# Side-chain swaps in a minibinder for a Verrucomicrobiota protein

A phenylalanine sat next to a proline in one of the target's loops, with tryptophans and charged side chains nearby. This site belonged to a cytoplasmic protein from Verrucomicrobiota, possibly a single domain of it, and facing it was a helical minibinder of 91 residues.

Target sequence: MSPEASADWEKLRTWRMPFGRFQGRPLYDIPAEYLCWFEQKGWPAGDLGRLLRIVLEAKREGADAAFDPLRRG

Starting binder: NDEEYDELNKLLDEKLSDEEWDDLDELGMKLQEIYARKINGGKSDYSFTSKKDIEKFASLMLKVRQYILKKKGEYSLKEIMDEVLEAFEKN

The two are predicted to dock like this:
């Protein structure tokens, strides 16, 4: 795993949504329907937006289970 | 904590229409950009680089939501949001 991918994985594990109607949720637990709203309006700046895009694309491809190790702790 | 966020969202849901929720989420994006720019020294790359910074921003957003709950009805959401945005720009 590349250093960039390892850093992203750690952020997915530890970060929570800092604003919006799903504030406080792990990024991978935000509903895809809501993430589509950001796609229409524009993504949040920086790593937050980039990670949310990764989550949406995983959910669209049926790969949400890839986040299951993060859900178990 | 998760329980605090859930309770606040319930109360806001009672006071906000779907359109007003969208407006509040858009405010959140604007405030995130302002905050990120300030902690990055005014650079165009608005990246949160630490968990501490994102948690501090989340704490500010919680206070914004509490303020909205207090003032909604006396003031329109637009008036409240304009006040909050102006305060963020000054700080």
């Amino acid at each position: 795993m590349s250093p960039e991918a390892s850093a992203d994985w750690e952020k997915l594990r530890t970060w929570r949504m800092p604003f919006g109607r799903f504030q406080g949720r792990p990024l991978y637990d935000i509903p895809a329907e809501y993430l589509c709203w950001f796609e229409q309006k524009g993504w949040p700046a920086g790593d937050l937006g980039r990670l949310l895009r990764i989550v949406l694309e995983a959910k669209r491809e049926g790969a949400d289970a890839a986040f299951d190790p993060l859900r178990r702790g | 904590n998760d329980e605090e966020y859930d309770e606040l969202n319930k109360l806001l849901d009672e006071k906000l229409s779907d359109e007003e929720w969208d407006d509040l989420d858009e405010l959140g994006m604007k405030l995130q950009e302002i905050y990120a720019r300030k902690i990055n020294g005014g650079k165009s790359d608005y990246s949160f680089t630490s968990k501490k910074d994102i948690e501090k921003f989340a704490s500010l957003m919680l206070k914004v939501r509490q303020y909205i709950l207090k003032k909604k009805g006396e003031y329109s959401l637009k008036e409240i949001m304009d006040e909050v945005l102006e305060a963020f720009e000054k700080n």

Every structure and binding effect here was inferred by computation, not observed. At the start, the binder's first helix lay by the target's R16, Q23 and G24. Its second helix covered the target's F19, R21 and W37, and its third crossed W15, P18 and F19. All swaps were made in the binder, and each design was compared with the reference, the best sequence up to that point.

1. S47R/F48W was predicted to leave binding about the same. In the binder's loop, R47 only grazed the target's G46 and D47, as serine had. W48 settled against the target's A45, and binder Q32 reached the target's P44, but the added contact brought no clear benefit. The starting sequence remained the reference.

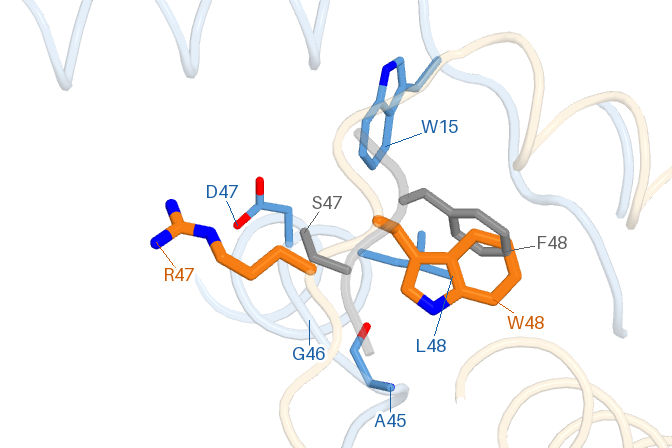
S47R/F48W near the target's W15, A45, G46 and D47, with old side chains in gray, new ones in orange and target residues in blue. Each close-up shows one of several predicted models, with close polar atoms joined by dashes; only those that persist from model to model count as bonds in the text.

2. Q32N/F57Y was predicted to bind worse and was dropped. In helix 2, the shorter N32 still touched the target's F19 but lost glutamine's hydrogen bond to the A45 backbone. In helix 3, Y57 lay on the target's P18 and F19 as before. The missing bond or a hydroxyl on this nonpolar patch could have been responsible.

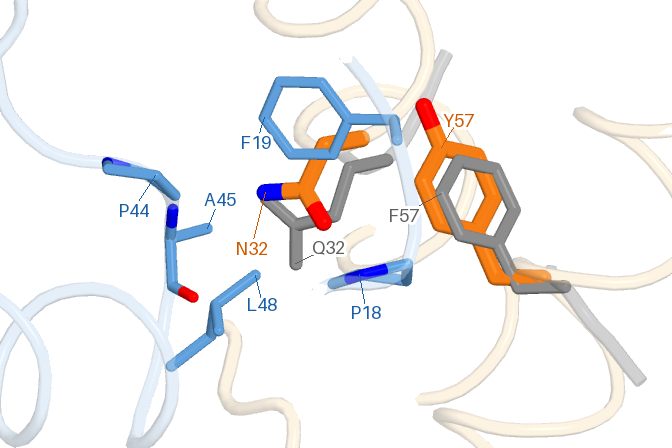
Q32N/F57Y with the target's P18, F19, P44 and A45.

3. F48I/K51Q was expected to enhance affinity and became the reference. I48, like the phenylalanine, hardly met the target, while Q51 in helix 3 gave up lysine's packing on the target's T14. Binder Q32 and F57 also lost their packing on the target's F19. However, the backbone of binder T49 gained a hydrogen bond to the target's K11, so a better-seated loop may have outweighed those losses.

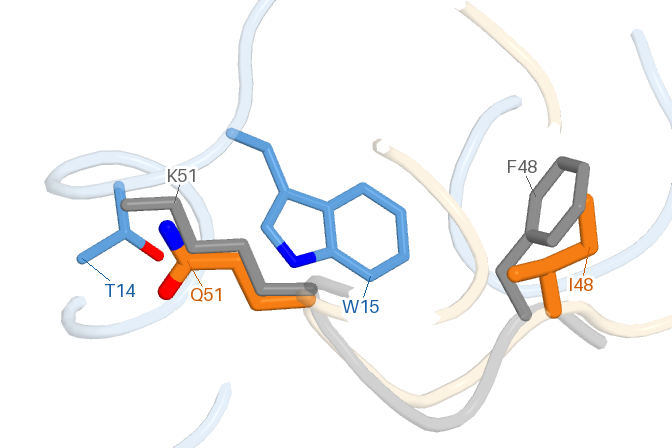
F48I/K51Q beside the target's T14 and W15.

4. E26I/E33D, both in helix 2, was predicted to be tolerated, without displacing the reference. I26 still lay against the target's W37 but could not keep glutamate's salt bridge to K41, and D33 drew back from the target's A45. That salt bridge seemed dispensable, perhaps because water competes well for charges at the edge of an interface.

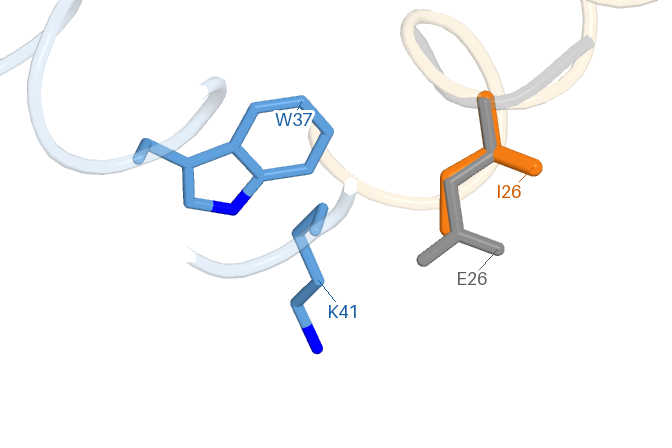
E26I with the target's W37 and K41.

5. The calculation disfavored Y5W/E33R, and it was set aside. W5 in helix 1 covered the target's Q23 and G24 as tyrosine had, and R33 still rested on the target's A45. Binder Q51 even gained a hydrogen bond to the target's T14. The contacts did not explain the decline.

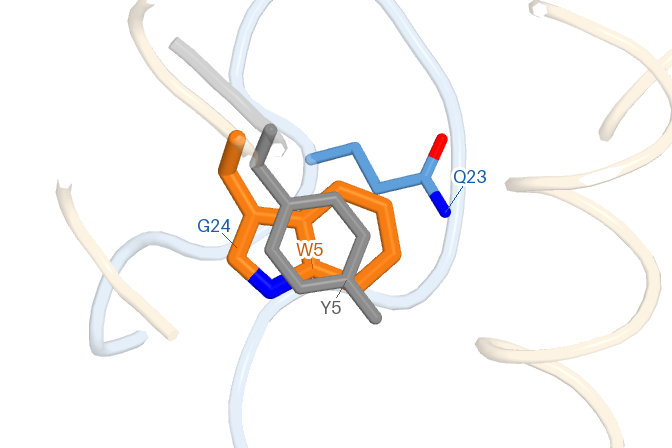
Y5W against the target's Q23 and G24.

6. D22M/T49E was expected to reduce affinity and was not kept. In helix 2, D22 had formed a salt bridge with the target's R21 and a hydrogen bond with W37. Methionine made neither, although binder D13 took up a bridge to that arginine. E49 retained the backbone bond to the target's K11 but put a negative charge near its D47, a plausible source of repulsion.

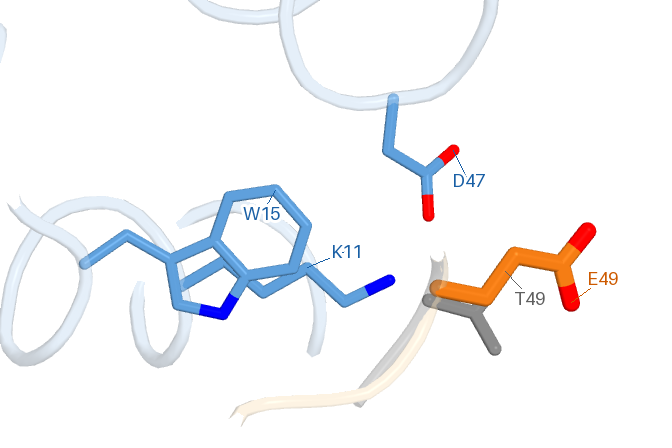
T49E among the target's K11, W15 and D47.

7. I54N/M61Q was computed to be unfavorable, so the reference stood. Both helix 3 positions kept their partners, 54 on the target's W15 and P18 and 61 on its F19, and N54 added a hydrogen bond to the target's R16 backbone. Amides must shed water to sit against such rings, and that cost may have exceeded the new bond's worth.

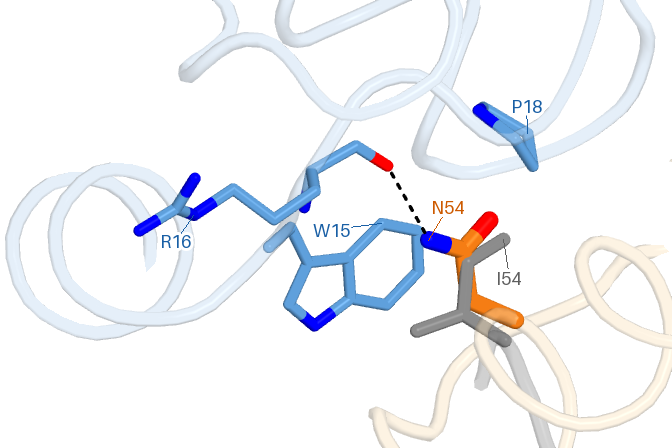
I54N with the target's W15, R16 and P18.

8. I54Y/F57L was predicted to bind worse and was discarded. Y54 also bonded to the target's R16 backbone, and L57 stayed on its P18. Elsewhere, binder N9 and Q51 gained hydrogen bonds, but T49 lost its bond to the target's K11, and A58 let go of the target's P18 and Q23. The changed side-chain sizes may have unsettled helix 3.

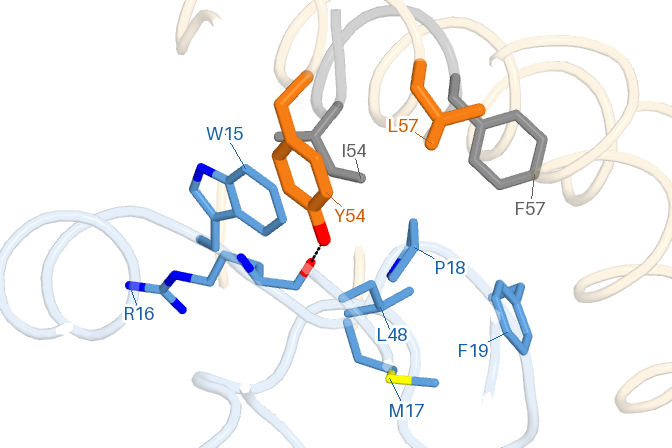
I54Y/F57L over the target's W15, R16, P18 and F19.

9. D2P/T49K was predicted to be advantageous, and both swaps joined the reference. Near the start of helix 1, where proline is usually well accommodated, P2 gave up aspartate's salt bridge to the target's R16. K49 preserved the backbone bond to the target's K11. A positive charge may have suited the neighborhood of the target's D47, consistent with the glutamate in design 6, though no new salt bridge appeared and neither swap was tested alone.

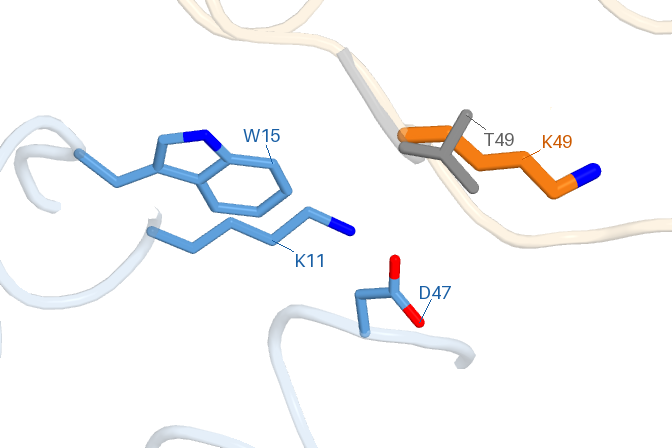
T49K near the target's K11, W15 and D47.

10. Y5F/I48T was predicted to bind far worse and was rejected. F5 still lay on the target's Q23 and G24, and T48 made only glancing contact. The losses came elsewhere: binder D22 left the target's W37, and binder S47 lost a hydrogen bond to the target's D47 backbone. A more polar residue at 48 might have loosened the loop, but the missing tyrosine hydroxyl could also have mattered.

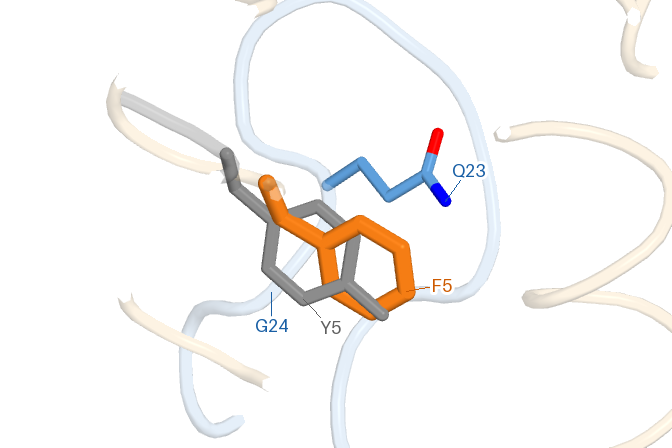
Y5F beside the target's Q23 and G24.

11. D25N/G28Y, in helix 2, was computed to be strongly unfavorable and went no further. D25 had nestled against the target's G20, Y34 and W37, hydrogen bonding to Y34 and the R21 backbone. N25 lost all of this. Y28 reached the target's F19, while binder M29 came off it. A large ring in place of glycine may have pried the helix away, though the lost charge was another candidate.

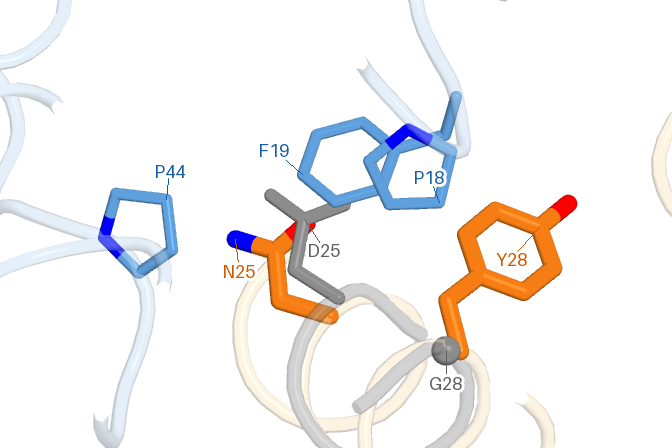
D25N/G28Y with the target's P18, F19 and P44, the old binder laid onto the new pose.

12. Y5H/D25E made little predicted difference, and the reference was retained. H5 stayed on the target's Q23 and G24 and added a hydrogen bond to Q23. E25 reproduced the aspartate's packing and its bonds to the target's Y34 and R21 backbone. This spot apparently had room for a carboxylate of either length.

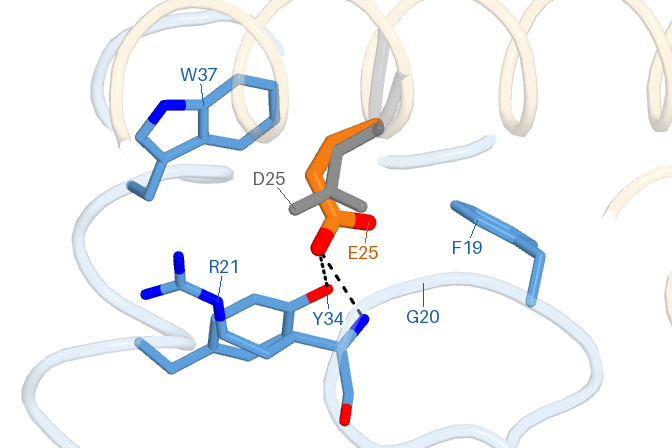
D25E among the target's G20, R21, Y34 and W37.

13. S47H/Q51N was expected to reduce affinity sharply and was abandoned. In the reference, binder S47 hydrogen bonded to both the side chain and the backbone of the target's D47. Histidine kept only the packing on the target's G46, while N51 settled against the target's W15. Arginine had been tolerated at 47 in design 1, but serine had not then formed these bonds, so its value may have depended on the loop's position.

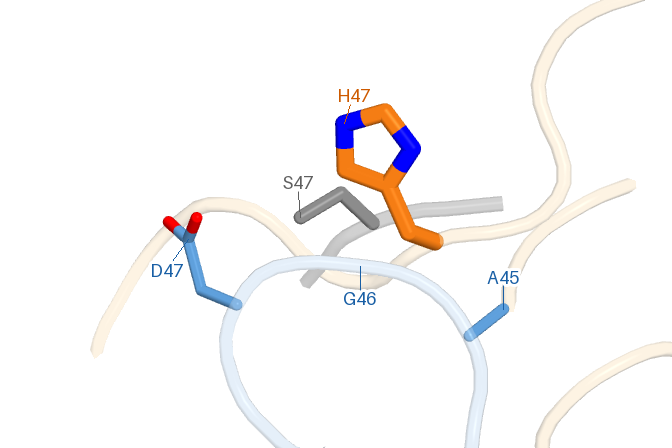
S47H beside the target's A45, G46 and D47.

14. D22N/S50D was computed to be roughly neutral and was not adopted. N22 remained against the target's W37 without aspartate's hydrogen bond, and D50 in the loop barely reached the target's W15, like the serine before it. Binder M61 picked up contact with the target's P18. The bond to W37 appeared to matter little.

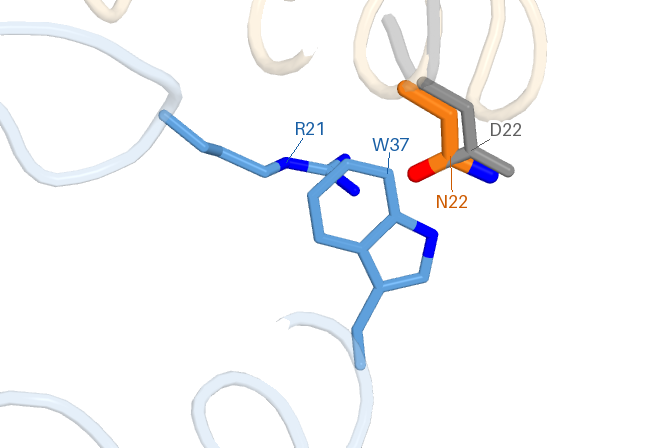
D22N with the target's R21 and W37.

15. The calculation strongly disfavored Y5F/F57E, leaving the reference in place. F5 kept tyrosine's contacts, and E57 still touched the target's P18, but it brought a charge to a nonpolar surface, which was probably costly. Binder S47 also lost its hold on the target's G46 and D47 backbone. Since Y5F had appeared in design 10 with a similarly poor outcome, it could not be cleared of blame.

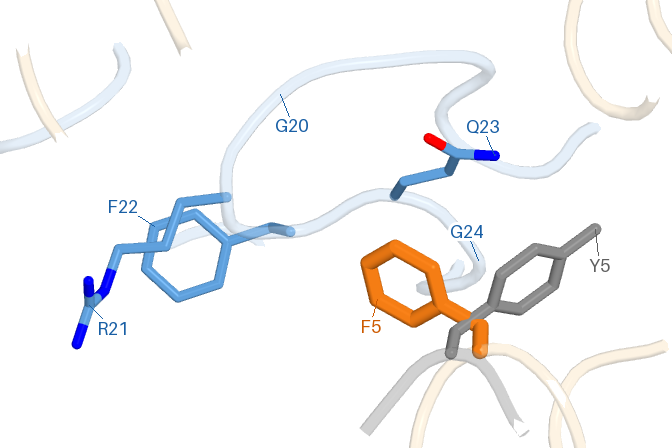
Y5F along the target's loop from G20 to G24.

16. Y46V/K49M was predicted to be highly damaging and was not carried forward. V46 packed on the target's G46, which tyrosine had only brushed. M49, however, lacked both lysine's charge and its backbone bond to the target's K11, and binder S47 slipped from the target's G46 and D47 backbone. Methionine has the same backbone atoms as lysine, so the lost bond suggested that the loop had shifted.

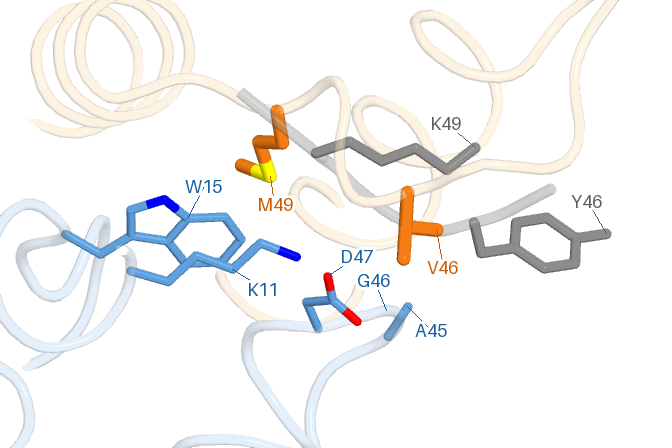
Y46V/K49M with the target's K11, W15, A45, G46 and D47.

17. F57D/A58V was predicted to bind much worse and was dropped. Both original residues had rested on the target's P18, with the A58 backbone also bonded to the target's Q23. The new complex could not be placed reliably, so its contacts were unknown. A charge against the proline, or a branched side chain in alanine's small space, might have disrupted the fit.

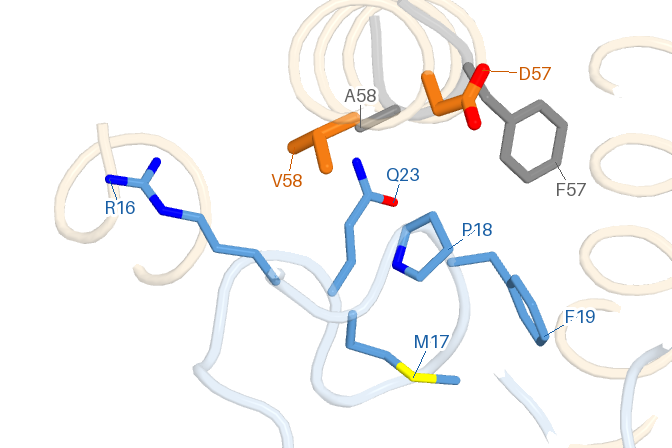
F57D/A58V with the target's R16, P18, F19 and Q23.

18. M29I/R65K was favored by the calculation and became the reference. In helix 2, I29 kept methionine's packing on the target's F19, F38 and P44 but no longer reached W37. In helix 3, K65 preserved arginine's hydrogen bonds to the target's Q23 and G20 backbone. Binder E26 now packed on the target's K41, and Q51 bonded to the target's T14 backbone, while D22 lost its bond to W37. The less flexible isoleucine may have fitted the hydrophobic patch at lower cost, but the credit belonged to the pair.

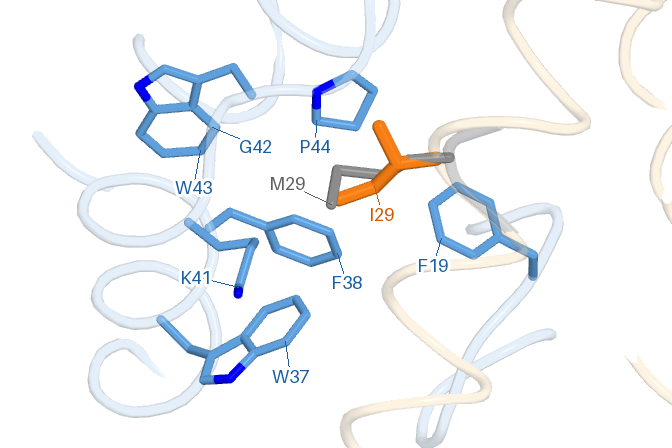
M29I among the target's F19, W37, F38 and P44.

The best design overall carried D2P/M29I/F48I/T49K/K51Q/R65K. It was predicted to bind far better than the starting sequence, with a confidently modelled interface.

Final binder: NPEEYDELNKLLDEKLSDEEWDDLDELGIKLQEIYARKINGGKSDYSIKSQKDIEKFASLMLKVKQYILKKKGEYSLKEIMDEVLEAFEKN

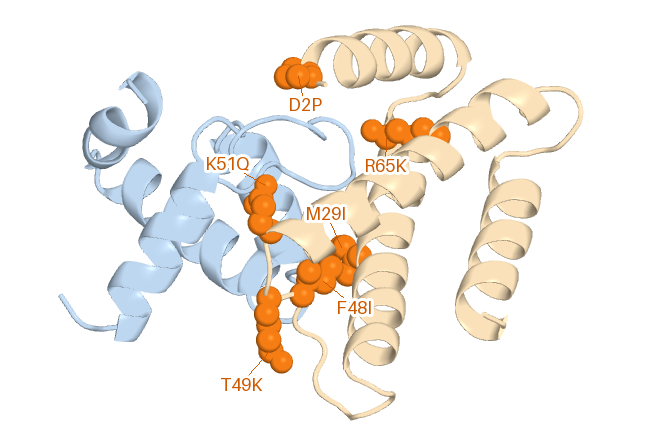
The final complex, with the target in pale blue, the binder in pale orange and side chains that differ from the start as orange spheres.

So what did this target want? The predictions favored a nonpolar cover for its W15, P18, F19, F38 and P44, supplied by binder I29, I54, F57, A58 and M61. Around that core they favored an acid at binder position 25, facing the target's Y34 and R21 backbone, and a long basic residue at 65, reaching its G20 and Q23. Tyrosine or histidine served at position 5. In and beside the binder's loop, the preferred arrangement was serine at 47 for the target's D47, isoleucine at 48, lysine at 49 with its backbone on the target's K11, and glutamine at 51 for its T14 and W15.

Because swaps came in pairs, the warnings were also inferences. The calculations argued against polar or charged groups on the nonpolar face of helix 3, extra bulk at 28 or 58, an acid at 49, phenylalanine at 5, and changes that unseated the loop. The salt bridges to the target's R16 and K41 looked expendable, and an added hydrogen bond was no guarantee of better predicted binding.